An arginine at the end of a helix is the landmark of this site on the target, a DUF5615 domain-containing protein from Cyanophyceae. The binder is a 94-residue minibinder.

Target sequence: MSSLFISLYLDEDVNVLIAEVLKARGFDAITARDAGQLHATDAEQFAYAVSQARTLITHNRIDFEELVQMYFDSSQMHYGVIFAVRRSPQEIAKRLLVILNQVTADKMQNQVRYI

Starting binder: SEEMDELTESLLEQFERKVERVVKQYEKRNDDDDDDDDDLLGFDEDELKDFMKSRGKLLVRELIENGREEDAEDALEQAKAFVKRKLEAMRRRR

That arginine, the target's Arg25, faces the binder's long loop and the start of helix 2. Further along, helix 2 runs past target residues 101 to 107, while helix 1 lies against the target's N-terminus and the turn at Gly26. Every structure and binding outcome here is computed from models, and none is measured. All changes are to the binder, and each variant is compared with the working design, the best so far.

## Position 43

Tyrosine in place of Phe43 is predicted to diminish binding. This loop phenylalanine rests against the target's Arg25. Tyrosine adds only a hydroxyl, but the model cannot place the variant with confidence, so the structural cause is unclear.

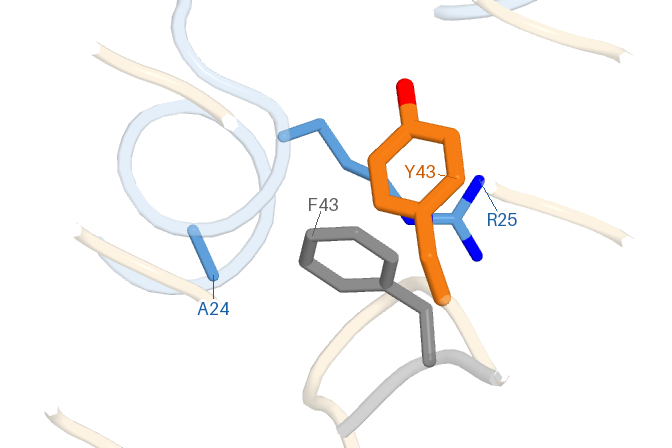
Tyrosine in place of Phe43 near target Ala24 and Arg25, with the old side chain gray, the new one orange and the target blue. These views use one predicted model apiece and draw its polar contacts as dashes; the discussion ignores those that don't recur across predictions.

## Positions 18 and 61

With serine in place of Lys18 and glutamate in place of Arg61, predicted affinity rises sharply. On helix 1, serine keeps the contact with target Phe5 but gives up lysine's hydrogen bond to the target's Gly26 backbone. On helix 2, position 61 trades a hydrogen bond to the target's Gln102 backbone for a salt bridge with target Lys107. The binder's Val22 and Leu58 also gain contacts with target Arg25 and Phe5, respectively. Better charge matching and less crowding are both plausible, and neither change can take sole credit. This becomes the working design.

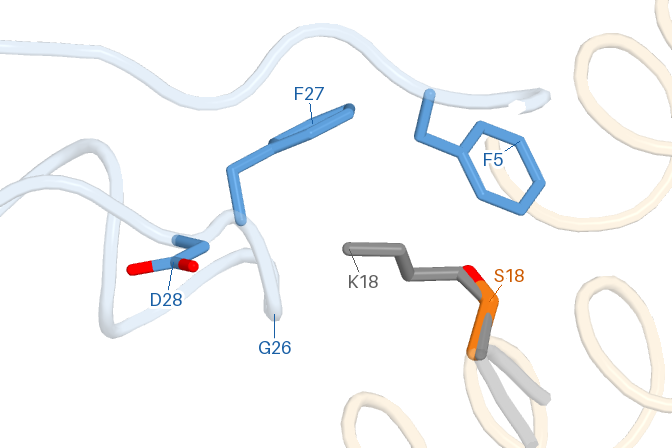
Serine in place of Lys18, with target Phe5, Gly26 and Phe27.

## Position 41

Phenylalanine in place of Leu41 is predicted to be tolerated. The loop leucine lies on target Glu20, Val21 and Ala24, its backbone hydrogen-bonded to Arg25. The ring preserves all this and reaches target Leu17, to no net benefit, so leucine stays.

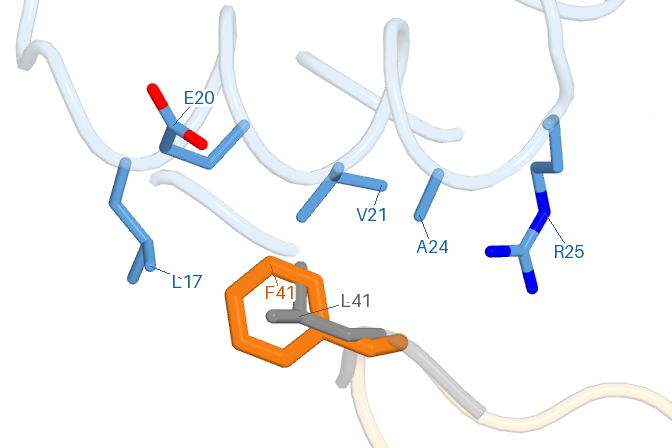
Phenylalanine in place of Leu41, with target Leu17, Glu20, Val21 and Ala24.

## Position 51

Leucine in place of Phe51 is predicted to boost binding. Both side chains lean from helix 2 onto the target's Arg25, so the contacts offer no explanation; perhaps the smaller one fits more comfortably. Leu51 joins the working design.

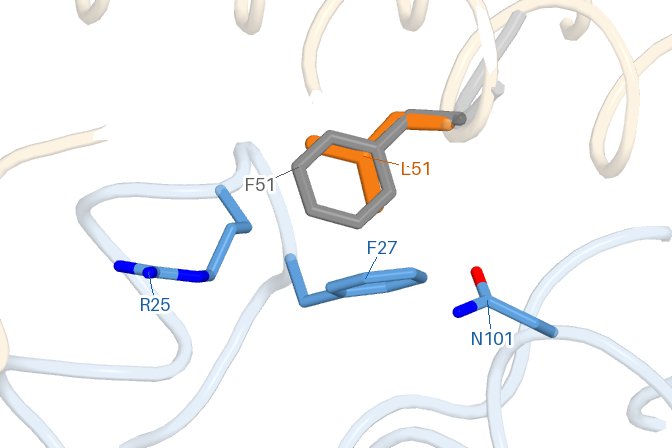
Leucine in place of Phe51, with target Arg25, Phe27 and Asn101.

## Positions 43 and 58

Tryptophan in place of Phe43, with valine in place of Leu58, is predicted to destabilize the complex severely. Tryptophan still meets target Arg25, but the neighboring Gly42 loses its backbone hydrogen bond to that arginine. On helix 2, Leu58 spans target Phe5 and residues 101 to 104; the shorter valine gains target Leu4 but lets go of Asn101, Val103 and Thr104. Either change could be responsible.

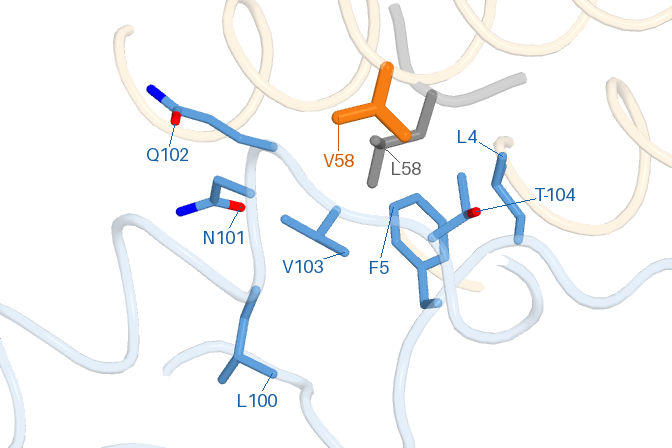
Valine in place of Leu58, with target Leu4, Phe5 and Leu100 to Thr104.

## Another pairing at 43 and 58

A variant with isoleucine in place of Phe43 and tyrosine in place of Leu58 is far less likely to bind, by the model. Isoleucine stays against target Arg25, and tyrosine covers much of leucine's patch, even hydrogen-bonding to the target's Val103 backbone. However, the binder's Ser54 slips off target Asn101. The blame cannot be divided, though every replacement of Phe43 has accompanied a loss, suggesting a close fit there.

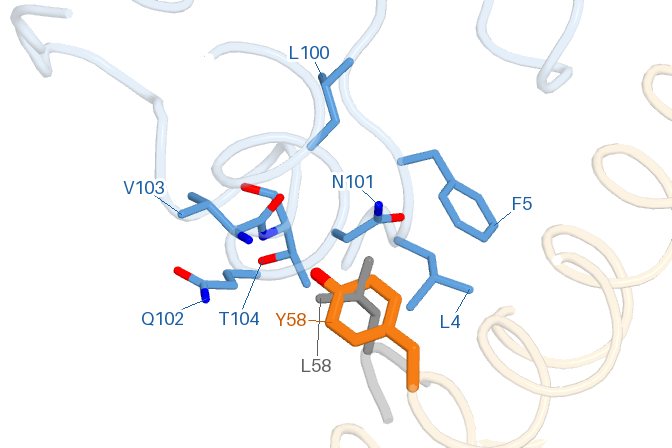
Tyrosine in place of Leu58, with target Leu4, Phe5 and Leu100 to Thr104.

## Positions 11 and 58

Methionine in place of Leu11 and isoleucine in place of Leu58 leave predicted affinity about level. Either residue at 11, on helix 1, only grazes the target's N-terminus. Isoleucine holds most of the Leu58 patch, exchanging target Val103 for Leu4, so an aliphatic side chain of this size seems sufficient. Neither change is kept.

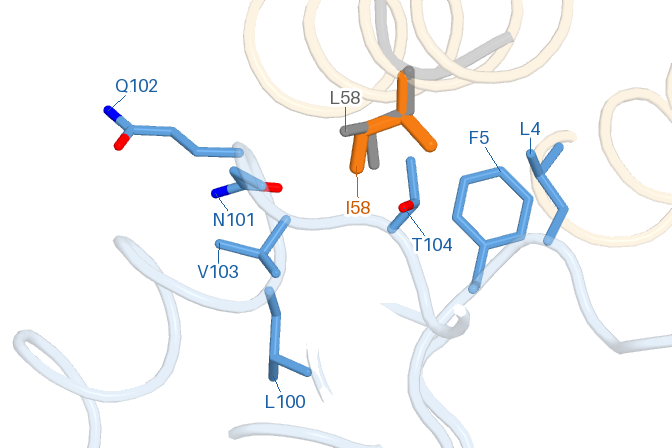
Isoleucine in place of Leu58, with target Leu4, Phe5 and Leu100 to Thr104.

## Position 62

Predicted affinity falls with valine in place of Glu62. This helix 2 glutamate hydrogen-bonds to target Ser2 and Thr104, although it sits near the like-charged Asp106. Valine touches target Leu4 and Thr104 but cannot make those bonds, which apparently outweigh any repulsion.

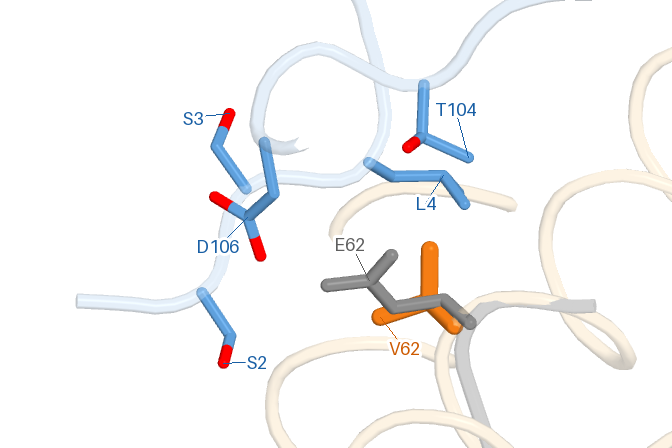
Valine in place of Glu62, with target Ser2, Leu4, Thr104 and Asp106.

## Position 47

Lysine in place of Glu47 is predicted to be highly damaging. Glu47, early in helix 2, forms a salt bridge with the target's Arg25. Lysine finds no lasting partner, and the binder's Gly42 loses its bond to the arginine too. Replacing an attraction with a like charge is the probable cause.

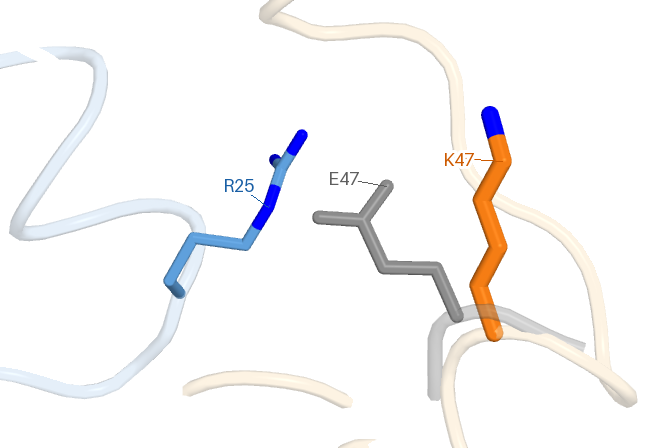
Lysine in place of Glu47, with target Arg25.

## Position 22

Alanine in place of Val22 makes the binder less likely to bind, by the model. Valine projects from helix 1 onto target Arg25, whereas alanine only brushes Ala24, Arg25 and Gly26. A lone methyl is probably too small to support the arginine.

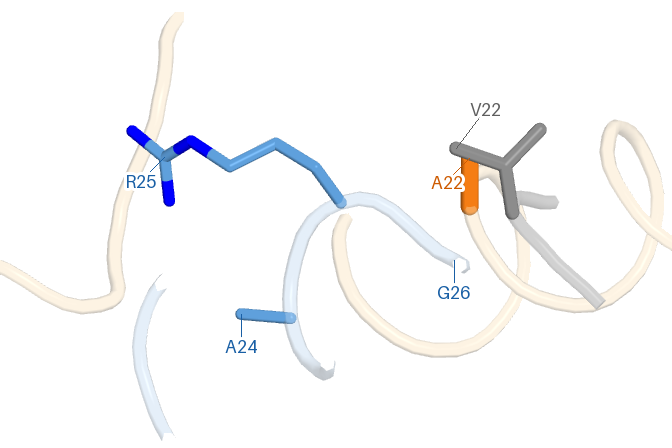
Alanine in place of Val22, with target Ala24, Arg25 and Gly26.

## Position 14

Asparagine in place of Gln14 is predicted to be neutral. From helix 1, glutamine hydrogen-bonds to the backbone of target Ser2 and Leu4. The shorter amide holds only Leu4, which appears to be enough. Glutamine stays.

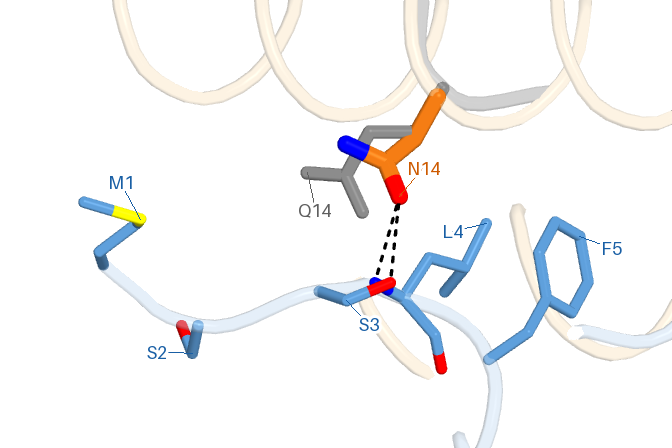
Asparagine in place of Gln14, with target Met1 to Phe5.

## Position 65

Proline in place of Glu65 is predicted to be tolerated. It removes a salt bridge from helix 2 to target Lys107 and makes no stable contact itself. The binder's Glu61 may be partner enough for that lysine. The change is not adopted.

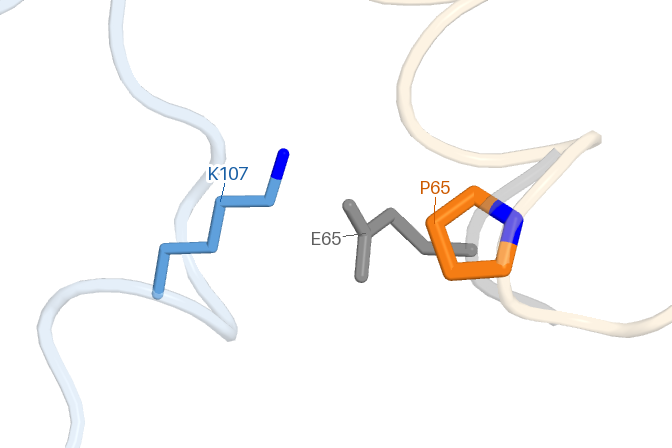
Proline in place of Glu65, with target Lys107.

## Position 25

Aspartate in place of Gln25 is predicted to diminish binding greatly. Both helix 1 residues touch target Ala24, so the contacts do not account for it. One possibility is that a carboxylate sits poorly near the backbone carbonyls ending the target's helix.

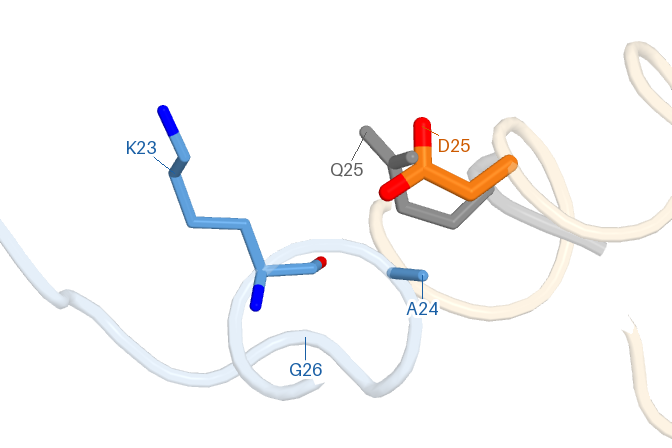
Aspartate in place of Gln25, with target Lys23, Ala24 and Gly26.

## Position 10

With aspartate in place of Ser10, predicted affinity hardly moves. This helix 1 position goes from skimming target Met1 to resting against it, but a chain terminus is often mobile and may offer little. Serine is retained.

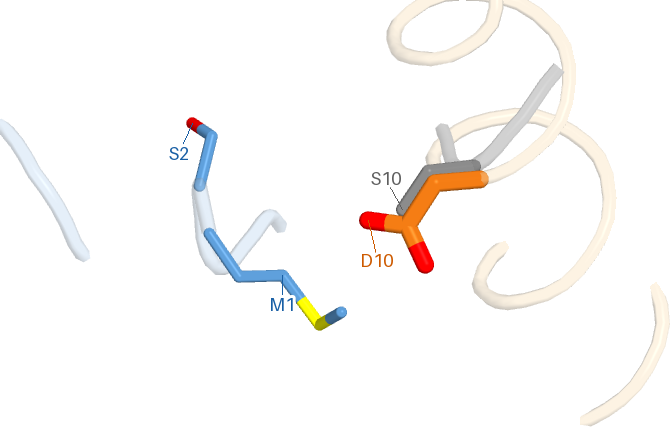
Aspartate in place of Ser10, with target Met1 and Ser2.

## Positions 41 and 47

Valine in place of Leu41 and serine in place of Glu47 are together predicted to destabilize the complex markedly. Neither new residue holds the target: the salt bridge to Arg25 is gone, as is the loop's hold on Glu20, Val21 and Ala24. The binder's Gly42 and Leu51 also leave the arginine, suggesting that this whole region loosens.

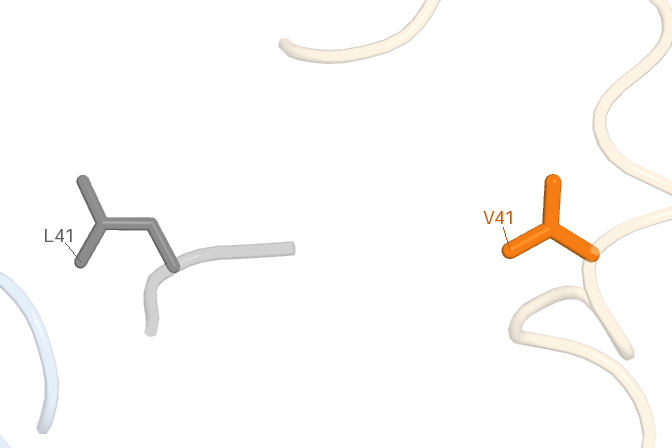
Valine in place of Leu41, with the old binder laid onto the new pose and no target residue near enough to draw.

## Positions 25 and 61

Valine in place of Gln25, with alanine in place of Glu61, is predicted to be damaging. Valine still touches target Ala24, while alanine forfeits the salt bridge to target Lys107. That lost pairing is the visible explanation, but position 25 has already been sensitive without any change in contacts.

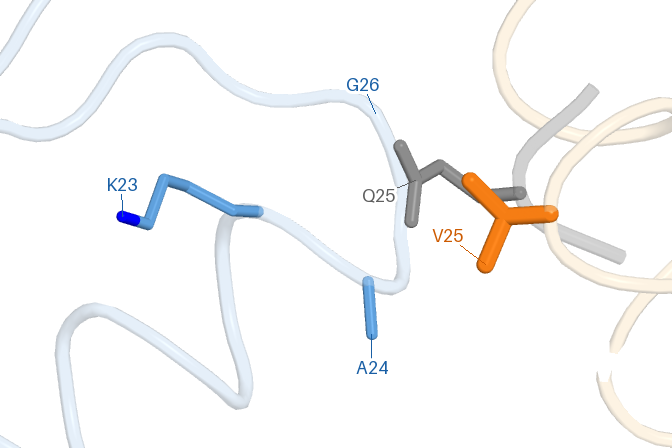
Valine in place of Gln25, with target Lys23, Ala24 and Gly26.

## Another pairing at 41 and 47

Predicted affinity falls steeply with methionine in place of Leu41 and alanine in place of Glu47. Again both positions disengage, and the binder's Gly42 releases target Arg25. Methionine is long and hydrophobic, so its detachment may follow from the missing salt bridge, though the pairing cannot establish that.

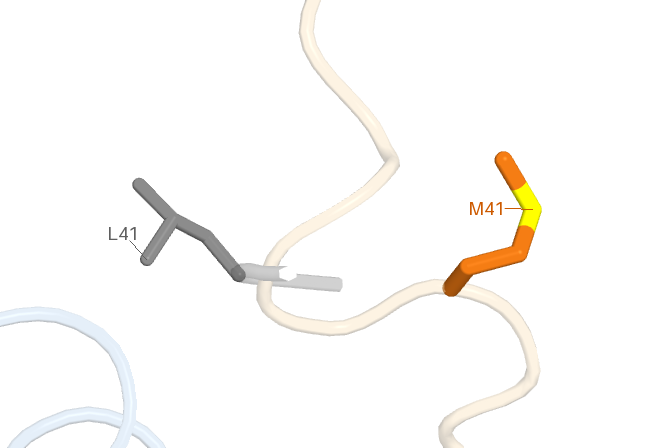
Methionine in place of Leu41, with the old binder laid onto the new pose and no target residue near enough to draw.

## Positions 29 and 54

Valine in place of Arg29 and asparagine in place of Ser54 are predicted to be advantageous. Position 29, on helix 1, remains at the fringe of target Ala24, and position 54, on helix 2, still lies against target Asn101. The binder's Glu62 even loses its bond to target Ser2, so the contacts leave the gain unexplained. Both changes enter the working design.

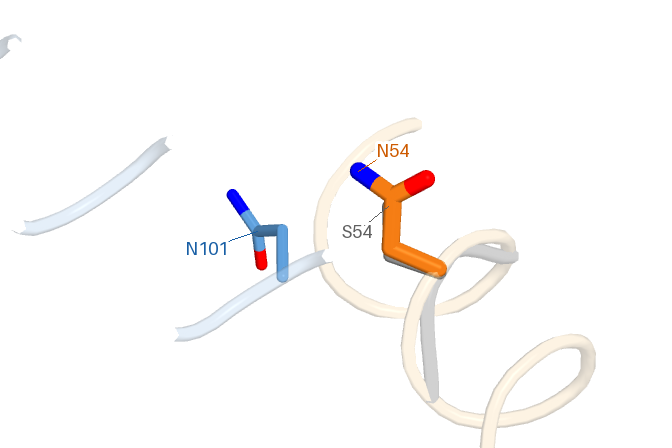
Asparagine in place of Ser54, with target Asn101.

## Positions 28 and 40

Arginine in place of Lys28 and alanine in place of Leu40 are predicted to be tolerated. Position 28, on helix 1, has no persistent target contact either way. In the loop, alanine gives up leucine's contacts with target Leu17 and Gln90, and the backbone bonds from positions 40 and 42 to Arg25 disappear. These seem more dispensable than they look. Neither change is kept.

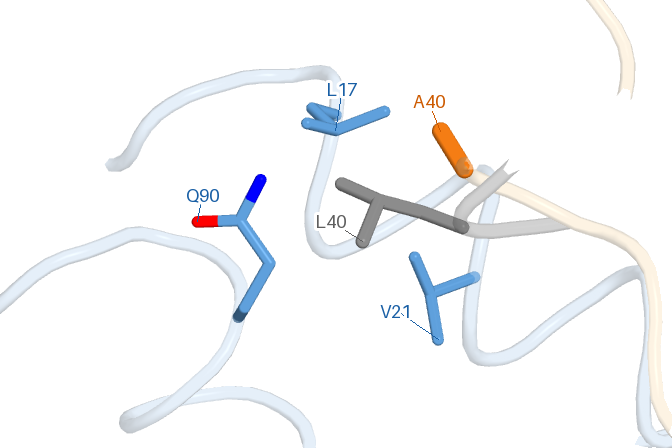
Alanine in place of Leu40, with target Leu17, Val21 and Gln90.

## What the target wants

The best design carries Ser18, Val29, Leu51, Asn54 and Glu61. It has a confidently modelled interface and is predicted to bind far better than the start.

Final binder: SEEMDELTESLLEQFERSVERVVKQYEKVNDDDDDDDDDLLGFDEDELKDLMKNRGKLLVEELIENGREEDAEDALEQAKAFVKRKLEAMRRRR

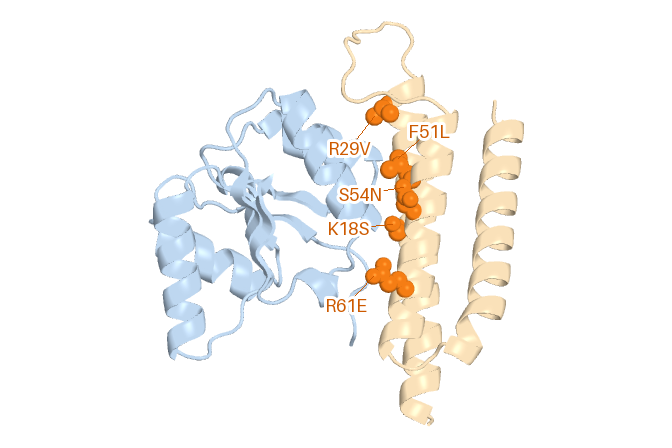
The final complex, target pale blue and binder pale orange, with side chains that differ from the start as orange spheres.

Above all, the predictions favor surrounding the target's Arg25 with a glutamate at binder position 47 for its charge, and valine at 22, phenylalanine at 43 and leucine at 51 for packing. Beside it, leucine or phenylalanine at 41 covers the target's helix, and glutamine is preferred at 25.

Toward the target's termini, they favor leucine or isoleucine at 58, a hydrogen-bonding glutamate at 62 for target Thr104, and an amide at 14 for the target's Leu4 backbone. Serine at 18 with glutamate at 61, facing target Lys107, is supported as a pair, as is valine at 29 with asparagine at 54. Positions 10, 11, 28, 40 and 65 appear more forgiving.

The models argue against reversing or removing the charge at 47, putting aspartate at 25, shrinking Val22, replacing Phe43 or making position 62 hydrophobic. Extra contacts alone are a poor guide to predicted affinity here.